# Binder substitutions against a RES domain-containing protein

The target is a RES domain-containing protein from Pseudomonadota.

Target sequence: MSMGAGRVQDMVRRGLGRAAMALGEPCDAFRPDGARAPVTAANRFLRLPASFAPPGEGYARPPAYGQALWWGIFDAAYTRPGDYLRRGDGAVWFIASQEPLLPVLCVRAERVVDLLRPAGAVQPGLNSYGGVVLAAAETLLAGWPASVLAGGGGGGGGGGGMRDAGLPGEAPAGSWVVLLPAVAGVALRRGDLMTDDLGRTGVVASAELSAPGWRLVVKQAAP

Starting binder sequence: MSPAEEREKVFDLIEEVADDRDADIARELASILRNSEDPEVKGLYPDWREYLEMIIEADEAARQ

Backbone model:
């Protein structure tokens, strides 16, 4: 007997949510509101149990270093792409996509970034002082948890949408791949500046928006 | 298998069955959920049974 697609989707959604409820850990969910830091008490809209694991690692092994993409298991009835989830230990993910019949595709957001637009002409390759150009720039995003990983790597194969969030081939040497959710009213572009919570600075070499959100290639600033 | 190991295995199989829809994985998950001594794990069987059986039955039909 064949079941309708809607019933199967409801069954899987319920099953994932109940598994998270029985076996997962409590998390807070945050919905960004404008360009302000999204993971704050004012943006919290839901508390839910969840479980997170990188693909291909299983729950029996420690998470691999440098993995941007994780599966989330939780009831996705009230969440949507662009929402952030924070676990009790402070770990943060944002939702990249919610496909029927799959666990939720999430991005592990280990860094916090600011995005800025320089006044006037774009000047790639910041000077060794960095701060002069940043002081003249307009803030586009402030305090956003993001994935910031060096280019290259990523395995082939595997299931699900993990390949789609990876690099389209290799990023150039001296570059980062930066993943962020889509932000209403904000269009990132080449020439924008990024700083992060480790004091690193770079220039956006390319900015691509798709359903999971922004994928930026950021050239590291010269020391 | 310890209770913590079983819970980790259950999440692993859930992720795998969603990603691959493999009937052998579905059978393994159904067996664990049905037979677990942990009430929280066993309590999941009613929520998952119909979906897992759908995968298993589709595989058996494809072999005919």
């Amino acid at each position: 007997m064949s079941m309708g697609a809607g019933r199967v989707q409801d069954m899987v959604r319920r099953g994932l949510g109940r598994a998270a409820m029985a076996l997962g850990e409590p998390c807070d969910a945050f919905r960004p509101d404008g360009a302000r830091a999204p993971v704050t008490a004012a943006n919290r809209f839901l508390r839910l149990p969840a479980s997170f694991a990188p693909p291909g690692e299983g729950y029996a092994r420690p998470p691999a270093y440098g993995q941007a993409l994780w599966w989330g298991i939780f009831d996705a009835a009230y969440t949507r792409p662009g929402d952030y989830l924070r676990r009790g230990d402070g770990a943060v993910w944002f939702i990249a996509s919610q496909e029927p019949l799959l666990p939720v595709l999430c991005v592990r957001a280990e860094r916090v970034v600011d995005l800025l637009r320089p006044a006037g002409a774009v000047q790639p390759g910041l000077n060794s002082y960095g701060g002069v150009v940043l002081a003249a720039a307009e803030t586009l995003l402030a305090g956003w948890p993001a994935s910031v990983l060096a280019g290259g790597g990523g395995g082939g194969g595997g299931g699900g949408g993990m390949r789609d969030a990876g690099l389209p081939g290799e990023a150039p040497a001296g570059s980062w791949v930066v993943l962020l959710p889509a932000v209403a009213g904000v269009a990132l572009r080449r020439g924008d500046l990024m700083t992060d919570d480790l004091g690193r600075t770079g220039v956006v070499a390319s900015a691509e928006l798709s359903a999971p959100g922004w994928r930026l290639v950021v050239k590291q600033a010269a020391p | 298998m310890s209770p913590a190991e079983e819970r980790e295995k259950v999440f692993d199989l859930i992720e795998e069955v969603a990603d691959d829809r493999d009937a052998d994985i579905a059978r393994e998950l159904a067996s664990i959920l049905r037979n677990s001594e942990d009430p929280e794990v066993k309590g999941l069987y009613p929520d998952w049974r119909e979906y897992l059986e759908m995968i298993i039955e589709a595989d058996e039909a494809a072999r005919q």

All structures and outcomes here are computed predictions, and none has been measured in an experiment.

1. Does a binder carrying F11Y+E50R match, exceed or fall short of the starting design? Its predicted binding falls far short, and both substitutions are dropped. Binder F11, in helix 1, lies against target A19, A20, L23, S51 and I73, while binder E50, in helix 3, forms a salt bridge with target R7 and touches M11. The variant has no reliably modelled bound position. A hydroxyl in a largely nonpolar site could be responsible, as could two facing positive charges.

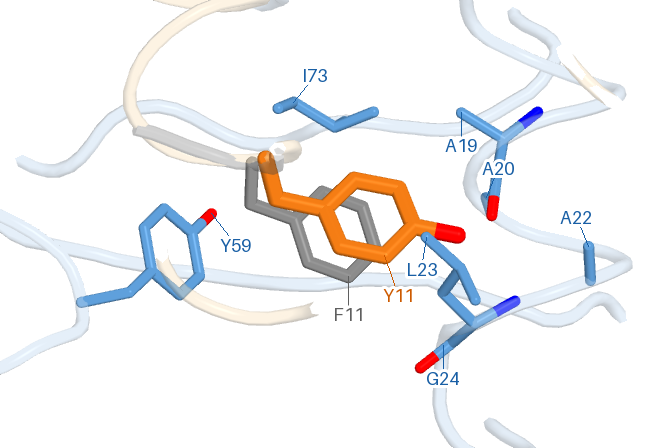
F11Y, overlaid on the earlier design's pose, is shown near target A19, L23 and I73, with the old side chain gray, the new one orange and target residues blue. These views use one predicted model apiece and draw its polar contacts as dashes; the description keeps to bonds found in a majority of the models.

2. What does E40S+Y51R do to binding? It is predicted to impair it severely, so the starting design stays. Both positions are in helix 3, where binder E40 only grazes target A22 and L23, but binder Y51 rests on target V8 and V12. The variant cannot be placed with confidence. Offering two valines a charged side chain in place of a ring seems the likelier problem, though the substitutions are not separated.

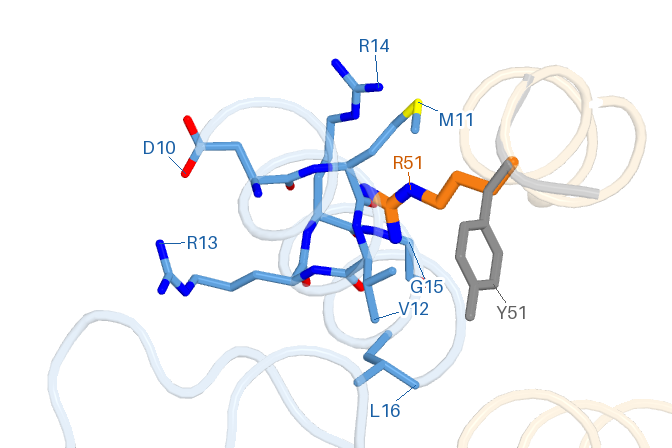
Y51R is overlaid on the earlier design's pose, beside target M11, V12 and R14.

3. Should E8Y+D19N go into affinity maturation? It is optional, since predicted binding seems unaffected, and it is not carried forward. In helix 1, binder Y8 keeps the glutamate's contact with target Y59 and adds A60. Binder N19 settles against target L102, where the aspartate only skims L102 and W71. Meanwhile, binder V10 loses target L23, so small gains and losses may cancel.

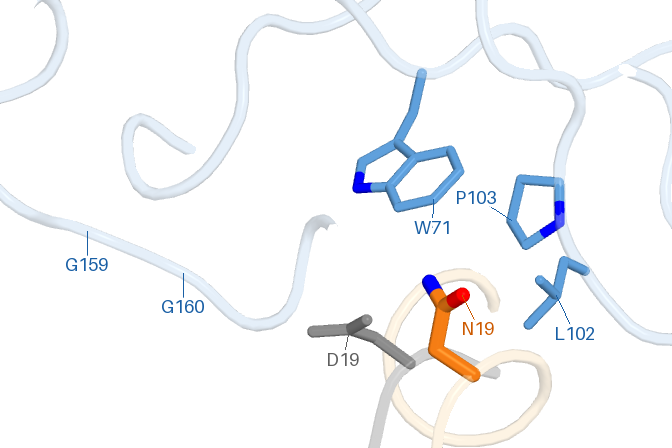
D19N is shown with target W71, L102 and P103.

4. How does E15A+D20T compare with the starting design? It far exceeds it in predicted binding and becomes the best design so far. Binder E15, in helix 1, lies against target W71 and hydrogen-bonds to it, whereas the alanine just brushes target I73 and P103. Neither residue at binder position 20 makes a lasting contact. Taking a carboxylate out of water in these nonpolar surroundings may cost more than its hydrogen bond repays, although this pair alone cannot assign the credit.

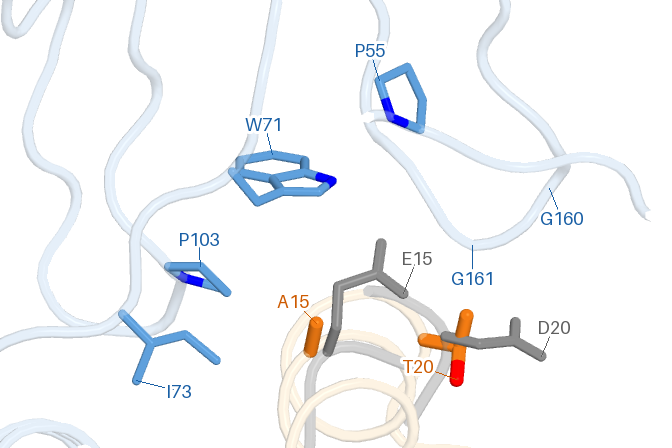
E15A+D20T is shown with target P55, W71, I73 and P103.

5. What happens to binding with A15Y+D47W? It is predicted to suffer badly, and neither substitution is kept. Binder A15 sits at the edge of target I73 and P103, and binder D47, in helix 3, forms a salt bridge with target R18. No dependable complex emerges for the variant. Tyrosine may be too bulky at position 15, and tryptophan cannot replace the charge pairing at 47; either could account for the loss.

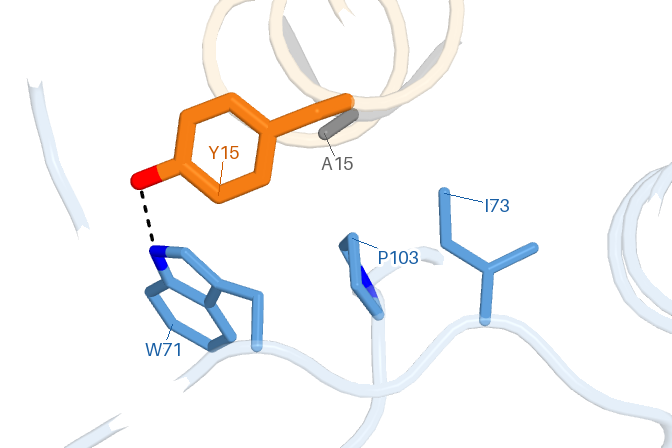
A15Y is shown with target W71, I73 and P103.

6. Is D19A+Y51F worth taking forward? Yes; it boosts predicted binding and gives the new best design so far. Binder D19 hardly reaches target L102, while the alanine nestles against target W71. Binder F51 keeps target V8 and V12 and adds M11, and binder M54 picks up target M3. Both substitutions remove polar groups beside nonpolar target residues, so either might supply the benefit.

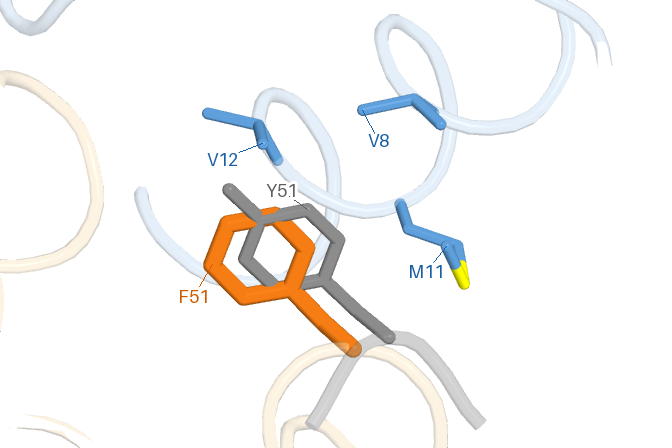
Y51F is shown with target V8, M11 and V12.

7. Does E40R equal, surpass or trail the best design so far? It surpasses it in predicted binding and is kept. This helix 3 position makes only glancing contact with target A22 and L23, both before and after, so the contacts do not explain the gain. Reversing a charge on an acidic binder could alter longer-range electrostatics, but that is conjecture.

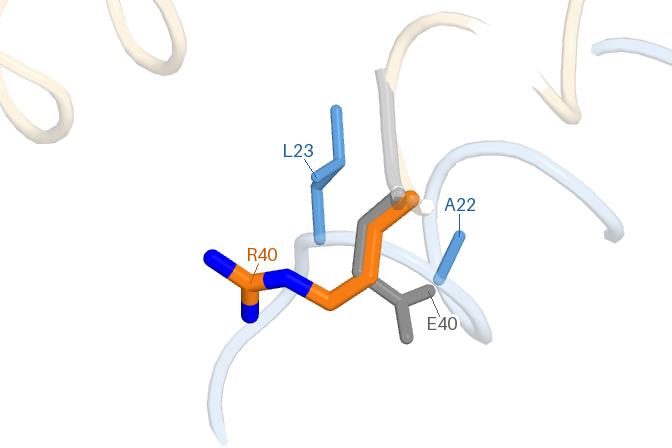
E40R is shown with target A22 and L23.

8. How does A15E affect binding? It sharply impairs it in the prediction, so alanine stays. Binder A15 by now rests on target W71. Glutamate restores the hydrogen bond to that residue and also touches target P103, but binder A19 loses target W71, and binder F11 loses target A20 and G24. This single substitution suggests that E15A matters in trial 4. It also shows that a design can gain a hydrogen bond and still fare worse, plausibly because the larger, charged side chain disturbs nearby packing.

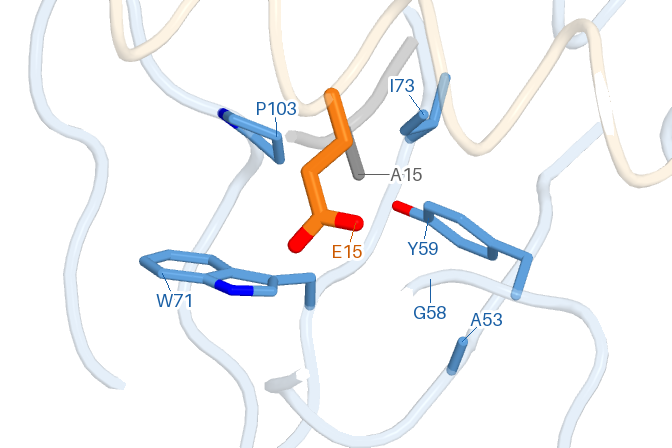
A15E is shown with target Y59, W71, I73 and P103.

9. Should A18V+F51Y be adopted? Yes; modelled binding improves, making this the best design so far. In helix 1, binder A18 touches only target P103, whereas valine also reaches V12 and L102. At binder position 51, either ring covers target V8, M11 and V12. Better filling of a nonpolar hollow by the branched valine is a reasonable reading, though A18V is not tested alone.

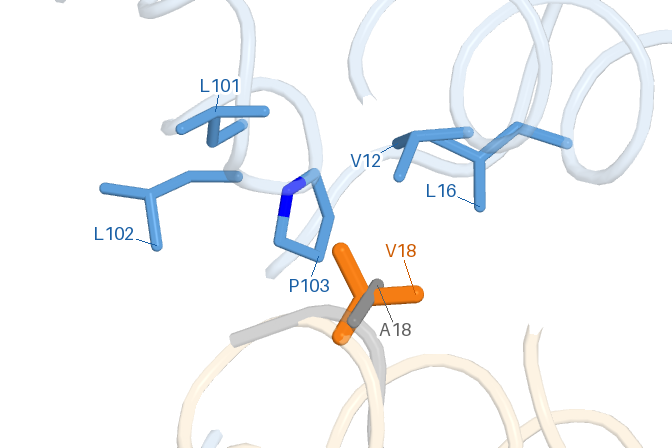
A18V is shown with target V12, L16, L101, L102 and P103.

10. Where does T20Q stand against the best design so far? It retains about the same predicted binding, and threonine stays. In this background binder T20, in helix 1, touches G58 in a target loop, while glutamine finds no consistent partner. That contact apparently contributes little.

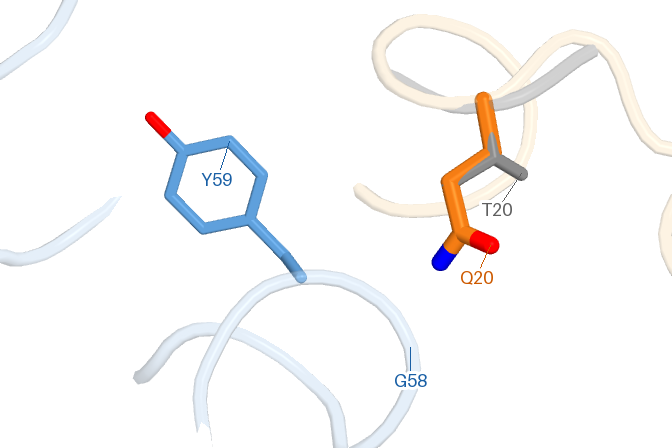
T20Q is shown with target G58 and Y59.

11. And what does E50D do to binding? Essentially nothing, by prediction, and it is not kept. Binder E50 forms a salt bridge with target R7 and lies along M3 and M11. Aspartate, one carbon shorter, loses the bridge and only skims the methionines, while binder M54 also loses target M3. The salt bridge seems dispensable, perhaps because water competes well for both charges.

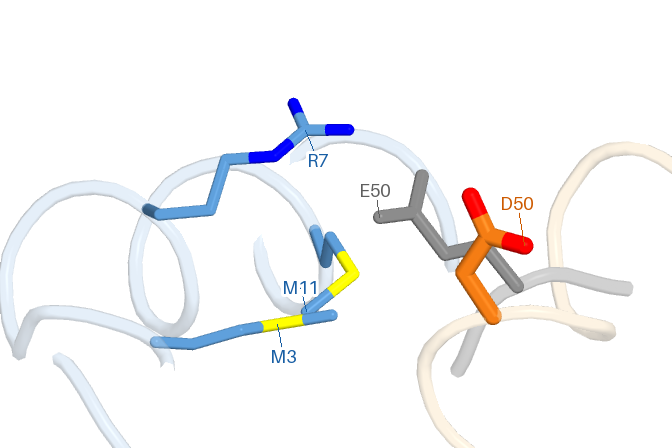
E50D is shown with target M3, R7 and M11.

12. Does A19L+Y51A belong in affinity maturation? No; it is expected to undermine binding severely. At binder position 19, leucine trades target W71 for P103, and binder A15 loses target W71 too. Alanine at binder position 51 keeps target M11 but leaves V8 and V12. A new hydrogen bond from binder R40 to the backbone of target A22 does not compensate. The missing ring, the disturbed packing on target W71, or both may be responsible.

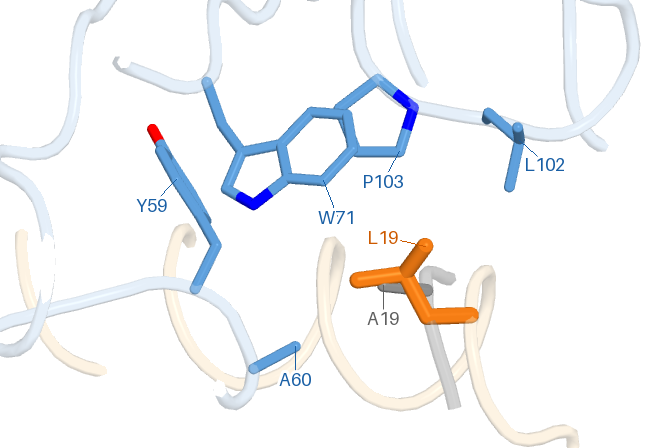
A19L is shown with target Y59, W71, L102 and P103.

13. Does E16G hold, gain or lose ground against the best design so far? Predicted binding holds about level, and glutamate stays. Binder E16, in helix 1, touches target G56 and hydrogen-bonds to its backbone. Glycine has no side chain to offer, but its own backbone hydrogen-bonds to target Y59. One link to this target loop may replace the other, or neither may matter much.

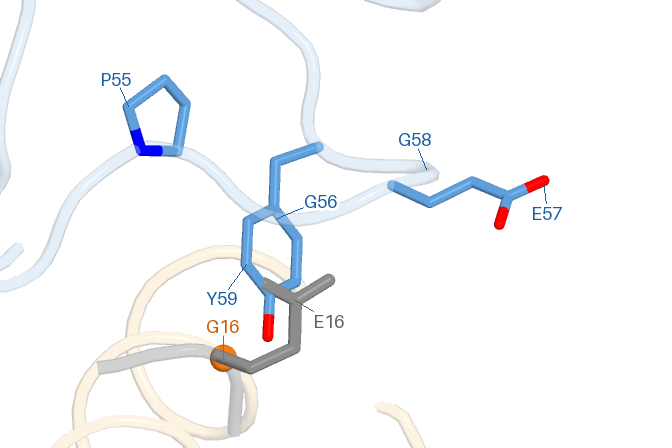
E16G is shown with the target loop from P55 to Y59.

14. What is the effect of L44W on binding? A large predicted loss, so leucine stays. Binder L44, in helix 3, fits against R18, A19, A22 and L23 on a target helix. With tryptophan, the binder's placement becomes uncertain. This substitution comes alone, and the likely explanation is shape: a broad, rigid indole cannot use a site that suits leucine, even though both are hydrophobic.

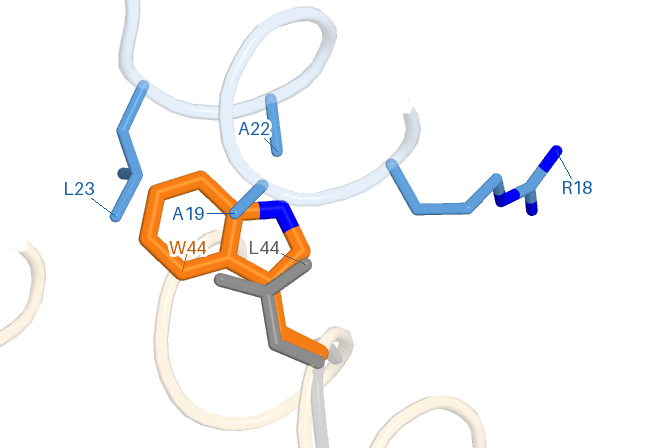
L44W is overlaid on the earlier design's pose, beside target R18, A19, A22 and L23.

15. Should E50F be taken forward? It is optional; computed binding scarcely changes, and glutamate remains. Phenylalanine gives up the salt bridge to target R7 and the contact with M3, and merely brushes M11. As with E50D, losing the bridge appears cheap, which suggests that its loss alone does not explain trial 1.

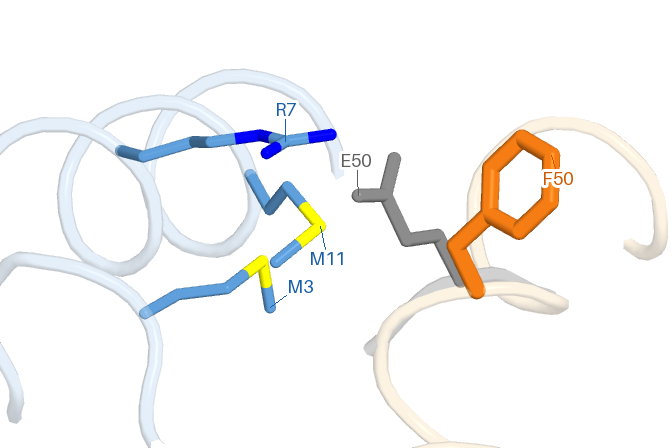
E50F is shown with target M3, R7 and M11.

16. Does F11L+E16A retain, exceed or fall short of the binding of the best design so far? It is predicted to retain it, and is not adopted. Binder L11 keeps target L23, S51 and I73 but gives up A19, A20 and G24. Binder A16 touches target Y59 in place of the link to G56. Elsewhere, binder R7 gains a hydrogen bond to the backbone of target L23, binder A19 reaches target P103, and binder M54 loses target M3. These exchanges may roughly balance.

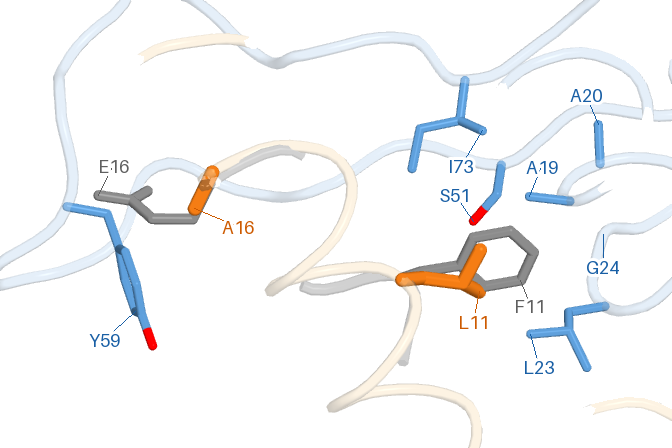
F11L+E16A is shown with target L23, S51, Y59 and I73.

17. What does F11L do by itself? It has no appreciable effect on predicted binding, and phenylalanine stays. Leucine again holds target L23, S51 and I73, and binder R7 and A19 gain the same contacts as in trial 16. Binder A15 adds target I73, while binder R40 loses target L23. An aromatic ring therefore seems unnecessary here when another sizeable nonpolar side chain takes its place.

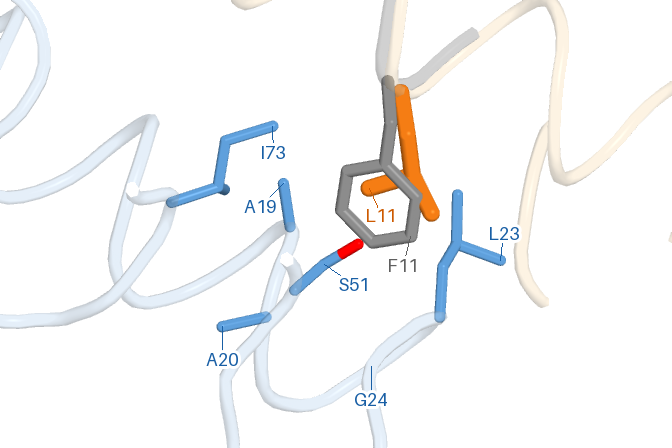
F11L is shown with target A19, A20, L23, G24, S51 and I73.

The best design overall is that of trial 9, which carries E15A+A18V+D19A+D20T+E40R relative to the start. It is predicted to bind far better than the starting design, and its interface is modelled with confidence.

Final binder sequence: MSPAEEREKVFDLIAEVVATRDADIARELASILRNSEDPRVKGLYPDWREYLEMIIEADEAARQ

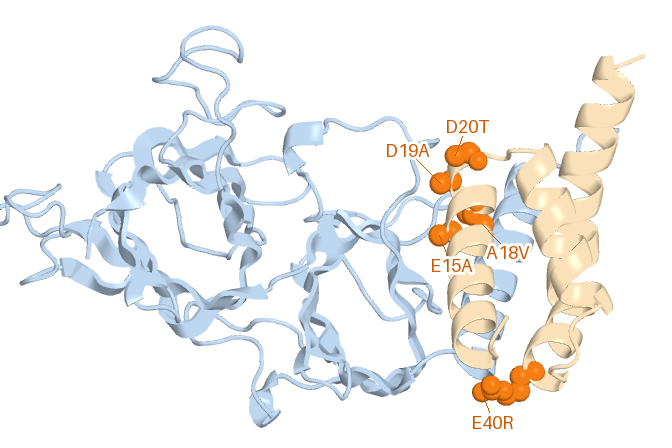
The whole final complex is shown with the target pale blue, the binder pale orange and the side chains that differ from the start as orange spheres.

What, then, does this target want from a binder? The predictions favor nonpolar side chains sized to their sites. On binder helix 1, that means phenylalanine or leucine at 11, against target L23, S51 and I73, and alanine at 15, against target W71. Valine at binder position 18, against target V12, L102 and P103, and alanine at binder position 19 are also favored, though each on the evidence of a paired substitution.

On binder helix 3, the predictions favor leucine at 44, against the target helix from R18 to L23, and tyrosine or phenylalanine at 51, over target V8, M11 and V12. Arginine is preferred to glutamate at binder position 40, for unclear reasons. Binder D47 pairs with target R18, and binder W48 hydrogen-bonds to the backbone of target G15, but neither is tested alone. Binder positions 16, 20 and 50 tolerate the single substitutions tried.

The clearest things to avoid are glutamate at binder position 15 and tryptophan at 44. The predictions also disfavor F11Y+E50R, E40S+Y51R, A15Y+D47W and A19L+Y51A, without settling which half of each pair is responsible. On this surface, a close nonpolar fit appears to count for more than an extra hydrogen bond.